# A minibinder on the helical face of an Mrr domain

A tryptophan, offering both a broad ring and a hydrogen-bond donor, marks a largely helical site lined with leucines and lysines. The target is a type IV restriction endonuclease Mrr domain-containing protein from Planctomycetaceae, and its partner is an 80-residue minibinder. All structures and effects described here come from computation, not experiment.

Target sequence: MKEEPTQKHDSDSSEQRAAESEILAALEQKWGVQFGEDGPDIDQHVRLDGFADGETPTCVEIWAHQGRAKGGQIGKVMKDLCKLLLVEKLLGKACRKVFAVCDEAAIAFLQNSWQGRFAEEYGIELLVAEISDDARQRVCSAQQRQFR

Starting binder: GLLKSLSSFFDDDDDDDGNDLYDRLFDQVLKLFKRLIAEENGDDPDDFDDFDFDEVDDKLVIKMFAKMYDYLARVLLRRR

This is the structural model for those sequences.
């Protein structure tokens, strides 16, 4: 009997992962980098959504969520922001740290919140990734179906 | 003390994919910091299931998470 009721249904998680892949592809083209399938060479238990090694590595965590953070989403945001800082500290060199969202409402919320202040204080870039309107609608619909 | 209680995650971790280790460490340290904040505010540290970060002073919460990431880094570096 599972005590971890994955309220994140597989179909909902699949839509979020698909949006994350689209976001990563857009960032690769925008920045001219390639995010490898292997994460940073520090610990098999510390993984990033996107990692492009180099003189100044690029570290990306993605939040494919529509709207402002609520409940467990706030914990997810801070877990991801802290992971970006952790990876930089463990690598021992300066990294470009990016927290990418797919929605203008989400970025507006973050920029006016203590979470956004944390990101600014510690040099984490907050940006809205360009994804298709269709992908954005699919993520939004999947989230609403999950919580009807 | 605290390091010893956290080391049990490494000793009992045998068949997980390991993709939960950071999440579990983060959640455990977050629980400890929530208790510290409750004690600082005079609240009951054992009754904190409804902890709301938006009701805590922004400067305190930011400092808490800054200390958390630093502590997690130290734990992971000592693991080697």
């Amino acid at each position: 009997m599972k005590e971890e009721p994955t309220q994140k249904h597989d179909s909902d998680s699949s839509e979020q992962r698909a949006a994350e892949s689209e976001i990563l592809a857009a960032l690769e083209q925008k920045w001219g980098v390639q995010f490898g399938e292997d994460g940073p060479d520090i610990d098999q238990h510390v993984r990033l959504d996107g990692f492009a090694d180099g003189e100044t590595p690029t570290c990306v965590e993605i939040w494919a969520h529509q709207g402002r953070a609520k409940g467990g989403q706030i914990g997810k945001v801070m877990k991801d922001l802290c992971k970006l800082l952790l990876v930089e500290k463990l690598l021992g060199k300066a990294c470009r740290k990016v927290f990418a969202v797919c929605d203008e409402a989400a970025i507006a919320f973050l920029q006016n919140s203590w979470q956004g202040r944390f990101a600014e204080e510690y040099g984490i870039e907050l940006l809205v990734a360009e994804i298709s309107d269709d992908a954005r609608q699919r993520v939004c619909s999947a989230q609403q179906r999950q919580f009807r | 003390g605290l390091l010893k209680s956290l080391s049990s995650f490494f000793d009992d971790d045998d068949d997980d994919d390991g993709n939960d280790l950071y999440d579990r460490l983060f959640d455990q340290v977050l629980k400890l910091f929530k208790r510290l904040i409750a004690e600082e505010n005079g609240d009951d540290p054992d009754d904190f299931d409804d902890f709301d970060f938006d009701e805590v002073d922004d400067k305190l919460v930011i400092k808490m998470f800054a200390k958390m990431y630093d502590y997690l880094a130290r734990v992971l570096l000592r693991r080697r």

Each mutant carries substitutions in the binder and is compared with the baseline, the best design up to that point.

## Around the target's Lys79 and Lys83

The first mutant combines F26Q and A66L. Phe26, in binder helix 2, lies against target Met78, Lys79 and Cys82, while Ala66, in helix 3, meets target Tyr122. With both in place, predicted binding falls sharply. No reliable complex emerges. Glutamine may cover this greasy patch poorly, or leucine may crowd Tyr122.

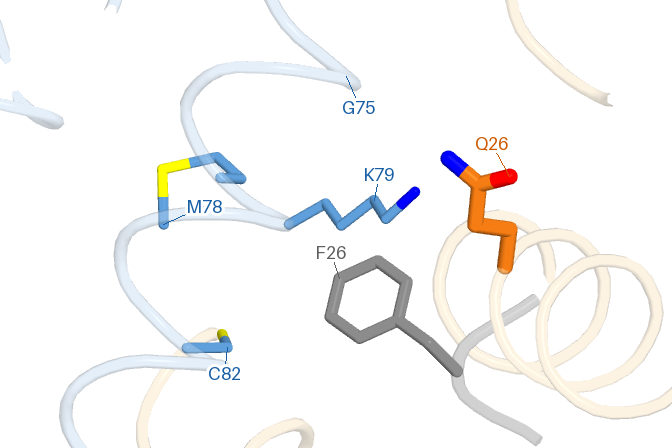
F26Q beside target Met78, Lys79 and Cys82, with the old side chain gray, the new one orange and target residues blue. Only one of the repeated predictions is pictured each time, with dashes for its possible hydrogen bonds; the text goes by what most predictions agree on, which may be fewer bonds.

G18N and R80N alter loop positions: the Gly18 backbone hydrogen-bonds to target His45, and Arg80 grazes target Ile42 and Asp43. For this mutant, predicted affinity stays about level, and the baseline stands. Asn18 brushes target Arg47 and Asn80 finds no lasting partner, suggesting that the original contacts contribute little.

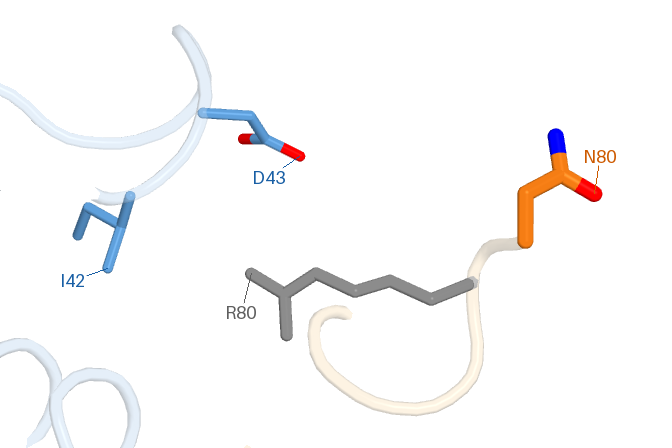
R80N near target Ile42 and Asp43.

Y22E is paired with L76V. Tyr22, in helix 2, rests on target Lys79, Lys83 and Leu86 and hydrogen-bonds to the backbone of those lysines; Leu76, in helix 3, touches target Leu86 and Leu90. Against the baseline, the pair likely loses heavily on binding. The model finds no convincing placement. Glutamate complements lysine in charge, but both substitutions remove nonpolar surface that probably matters here.

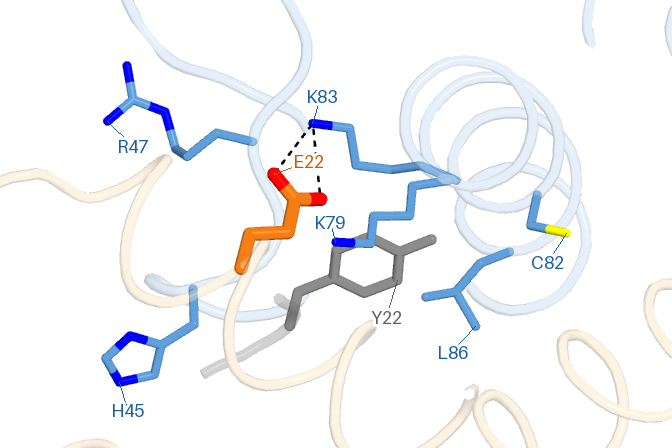
Y22E beside target Lys79, Lys83 and Leu86.

L21W and F26K replace Leu21, which leans on target His45, and the ring over target Met78, Lys79 and Cys82. Due to these substitutions, the modelled interaction is severely undermined. The binder has no dependable pose. A positive charge beside Lys79 is a plausible cause, though the bulky tryptophan could also contribute.

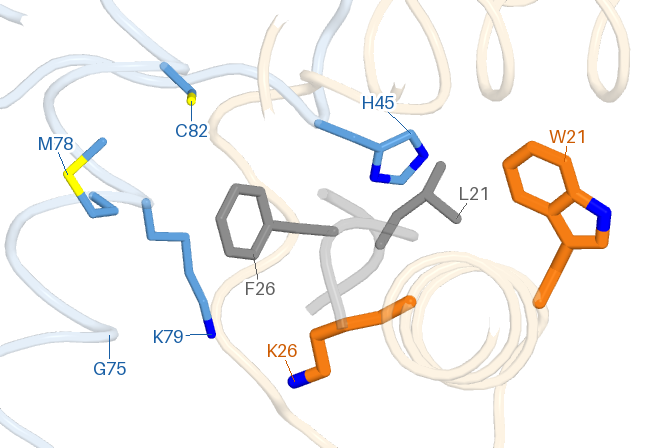
F26K and L21W, laid onto the earlier design's pose, near target His45, Met78, Lys79 and Cys82.

## Between the target's lysines and Trp114

F26Y revisits that ring, together with D54E at a loop aspartate hydrogen-bonded to target Trp114. The pair is predicted to enhance affinity and becomes the baseline. Tyr26 keeps the ring's contacts and adds a hydrogen bond to the target's Lys79 backbone. Glu54 only skims target Ile74, Trp114 and Gln115, and binder Phe65 leaves target Cys82. The added bond may help, but neither substitution is tested alone.

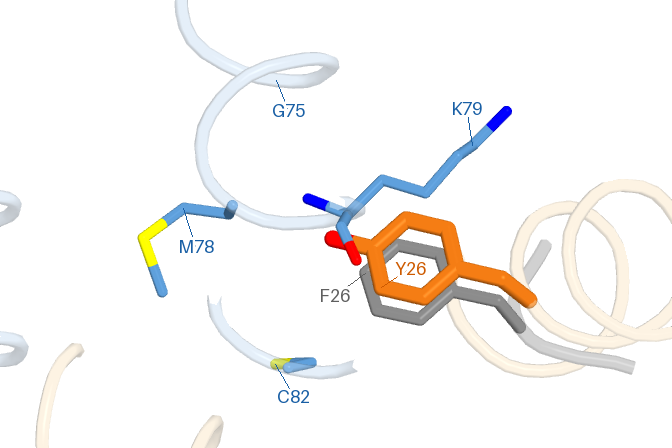
F26Y beside target Met78, Lys79 and Cys82.

Y22H and D58N change the tyrosine spanning target Lys79, Lys83 and Leu86, and a helix 3 aspartate that touches target Trp114 and forms a salt bridge with target Arg117. With these in place, expected binding drops steeply. No credible complex is obtained. Histidine may lack tyrosine's reach, and neutral asparagine cannot form the salt bridge.

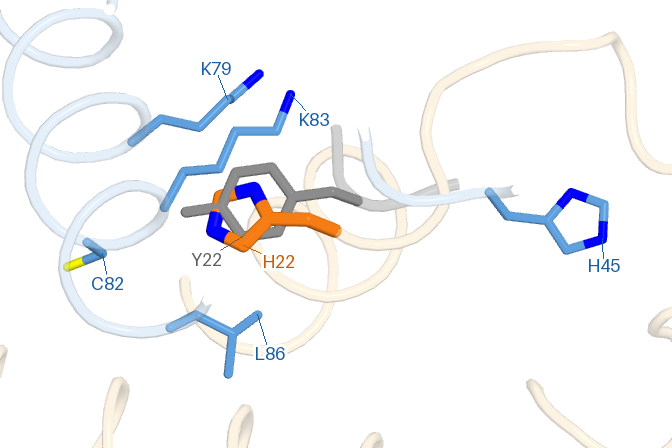
Y22H beside target Lys79, Lys83 and Leu86.

F53T and D58E involve the same aspartate and a loop phenylalanine resting on target Trp114. For this mutant, computed affinity falls relative to the baseline. Glu58 preserves the aspartate's contacts, and the backbone of binder Phe51 gains a hydrogen bond to Trp114, but Thr53 disengages. The missing ring is the likelier cause.

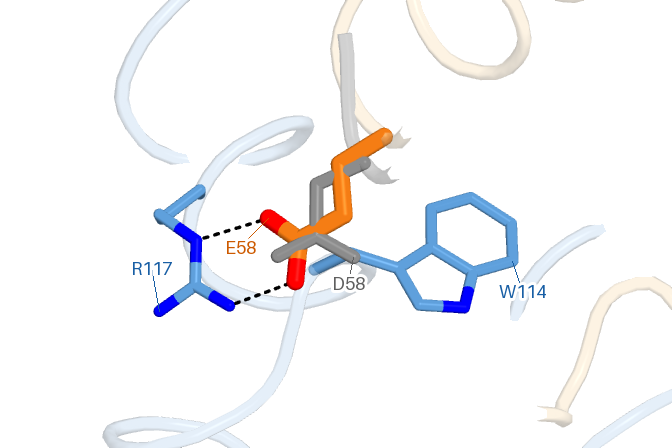
D58E beside target Trp114 and Arg117.

Y69V, alone, replaces a helix 3 tyrosine lying against target Leu85 and Lys89. It likely wins on binding and is carried forward. Val69 keeps those partners and also meets target Cys82 and Leu86, while binder Leu72 now reaches Leu86. The compact side chain seems to let the helices nestle closer.

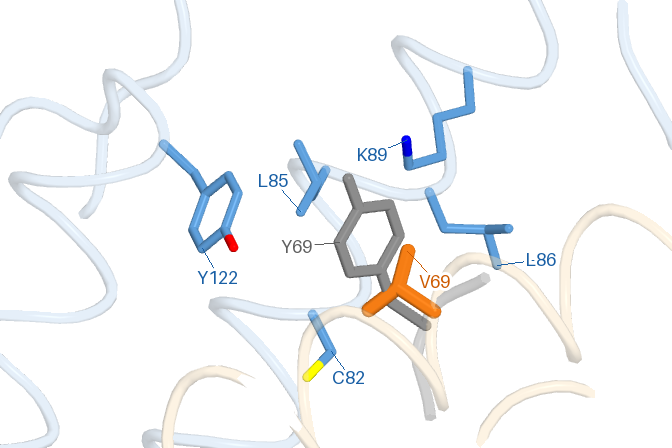
Y69V among target Cys82, Leu85, Leu86 and Lys89.

F53Y adds a hydroxyl to the ring on target Trp114. The predicted interaction is essentially undisturbed, and the baseline keeps phenylalanine. Tyr53 still lies on the indole, consistent with either aromatic ring serving here.

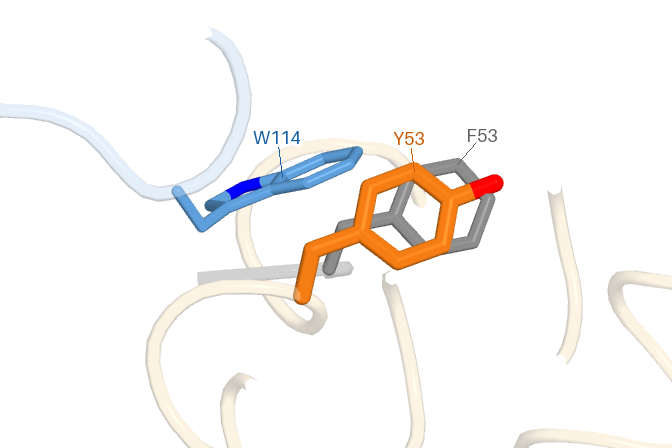
F53Y beside target Trp114.

## The loop before helix 2 and the target's leucine patch

D20H and L21F replace a loop aspartate salt-bridged to target Lys83 and the leucine against target His45. The pair is predicted to reduce affinity. Neither new residue holds a contact, and the binder shifts: its Tyr22 loses its hydrogen bonds, its Phe9 moves onto target Lys79 and Cys82, and its Ile62 reaches target Trp114. The salt bridge may have kept helix 2 in register.

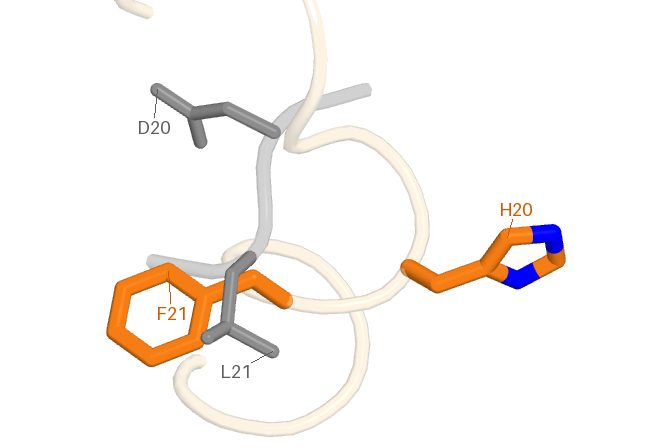
D20H and L21F, with the old binder laid onto the new pose and no target residue near enough to draw.

V69L enlarges the valine nestled among target Cys82, Leu85, Leu86 and Lys89. With V69L in place, predicted binding falls. Leu69 loses Lys89, and the binder also gives up contacts from Asp23 to target Lys79, Ala66 to target Tyr122, and Glu54 to target Trp114, a hydrogen bond in this baseline. Like tyrosine, leucine may be too long for a snug fit.

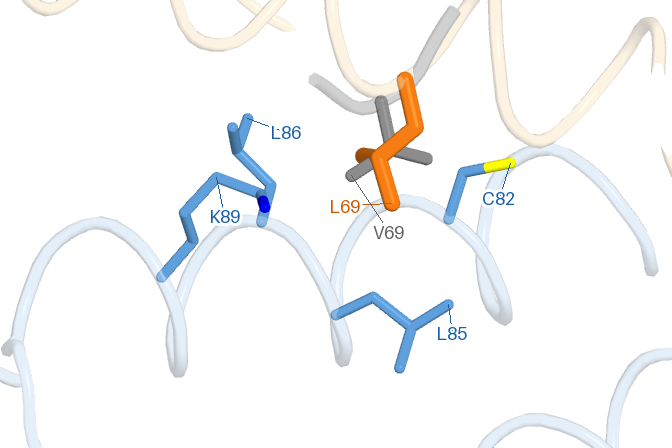
V69L among target Cys82, Leu85, Leu86 and Lys89.

D20W changes only the partner of target Lys83. For this mutant, expected affinity declines. Trp20 finds no steady partner and the pose again shifts, bringing binder Ser8 and Phe9 onto the target as Leu21 leaves target His45 and Tyr22 leaves target Lys79. This supports an anchoring role for the aspartate.

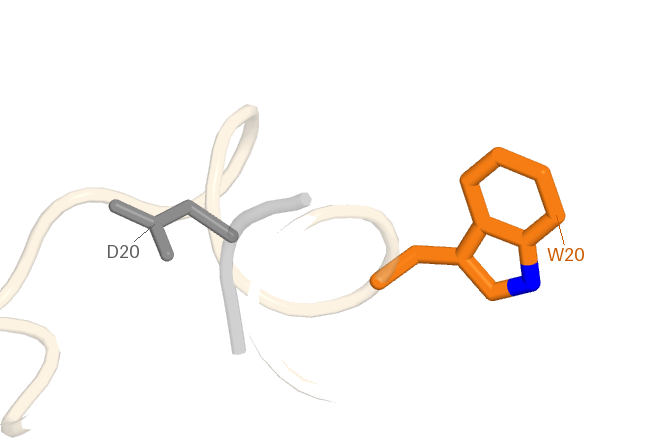
D20W, with the old binder laid onto the new pose and no target residue near enough to draw.

N19L, in the loop, and K34R, in helix 2, replace residues with no persistent target contact. Against the baseline, the pair likely wins on binding, and both are retained. Neither new side chain engages the target steadily, so the contacts do not explain the gain.

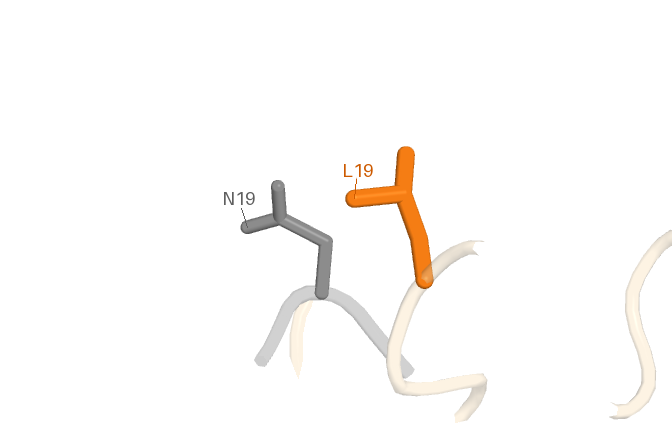
N19L, with no target residue near enough to draw.

L77I moves the branch point of a helix 3 side chain touching target Leu90. The modelled interaction is about unchanged, and leucine stays. Ile77 also meets Leu90, suggesting that this contact tolerates either shape.

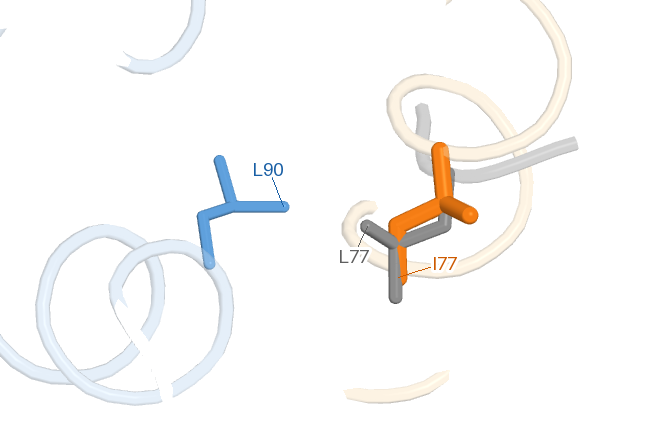
L77I beside target Leu90.

D20Y and V61T replace the partner of target Lys83 and a helix 3 valine against target Trp114. The predicted effect is affinity-reducing. Thr61 still touches Trp114, binder Leu19 reaches target Arg47 and binder Phe65 regains target Cys82, but Tyr20 holds no contact. The lost salt bridge is again a likely cause, although threonine's polarity may contribute.

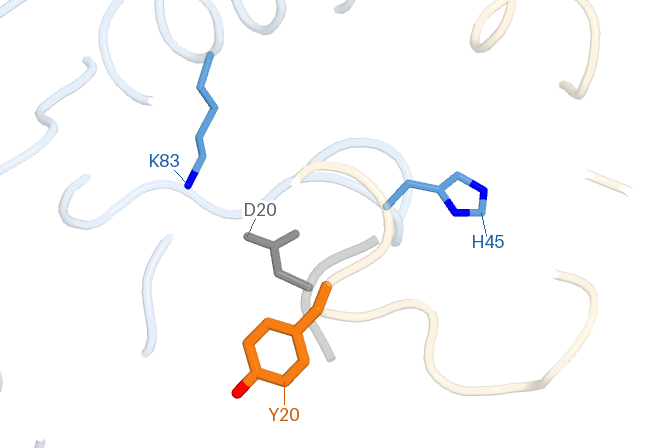
D20Y near target His45 and Lys83.

L21N changes a leucine that by now only grazes target His45. With L21N in place, computed binding falls. Asn21 grazes His45 too, and binder Tyr26 even recovers a hydrogen bond to the target's Lys79 backbone. The contacts leave the loss unexplained; asparagine may support the start of helix 2 less well.

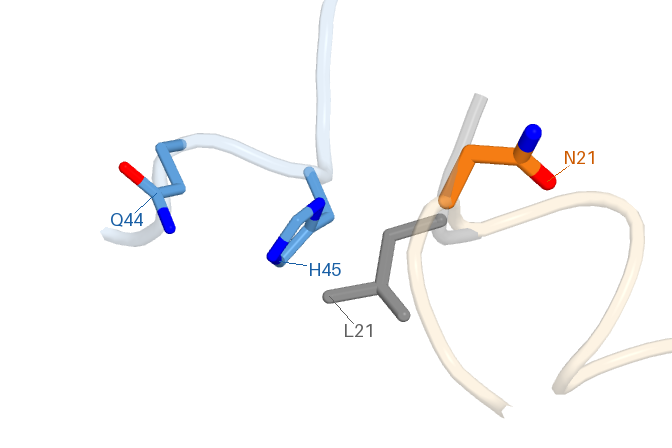
L21N near target Gln44 and His45.

## The interface as a whole

The best design carries N19L, F26Y, K34R, D54E and Y69V. Its interface is modelled with confidence, and its predicted binding far exceeds that of the starting binder.

Final binder: GLLKSLSSFFDDDDDDDGLDLYDRLYDQVLKLFRRLIAEENGDDPDDFDDFDFEEVDDKLVIKMFAKMVDYLARVLLRRR

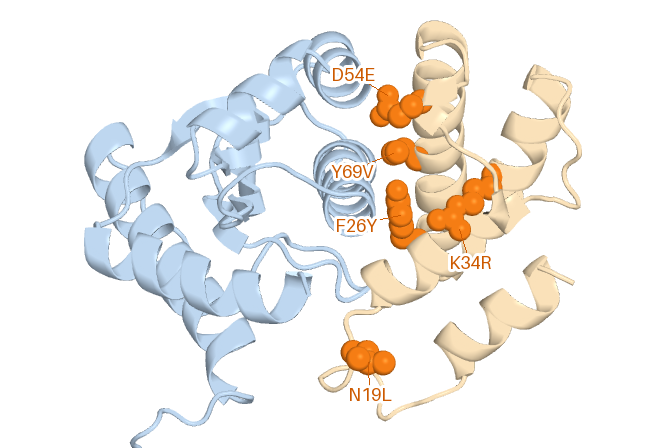
The final complex, with the target pale blue, the binder pale orange and the side chains that differ from the start as orange spheres.

At the target's Lys79, Cys82 and Lys83, the predictions favor aromatic rings flanked by acids: binder Tyr22 and Tyr26 provide the packing, while Asp20 pairs with Lys83 and Asp27 with Lys79. Around target Trp114 and Phe118, they favor an aromatic residue at binder position 53 and the nonpolar Val61, Ile62 and Phe65, with Glu54 hydrogen-bonding to Trp114 and Asp58 pairing with target Arg117. Along the target's leucines, they favor a compact valine at binder position 69, Leu76, and leucine or isoleucine at 77, with Asp70 meeting target Lys89.

The predictions disfavor bulkier residues at binder position 69, losing the charge at 20, and asparagine at 21. Replacing the six-membered rings at 22, 26 or 53 with polar side chains also looks risky, although that evidence comes entirely from paired substitutions.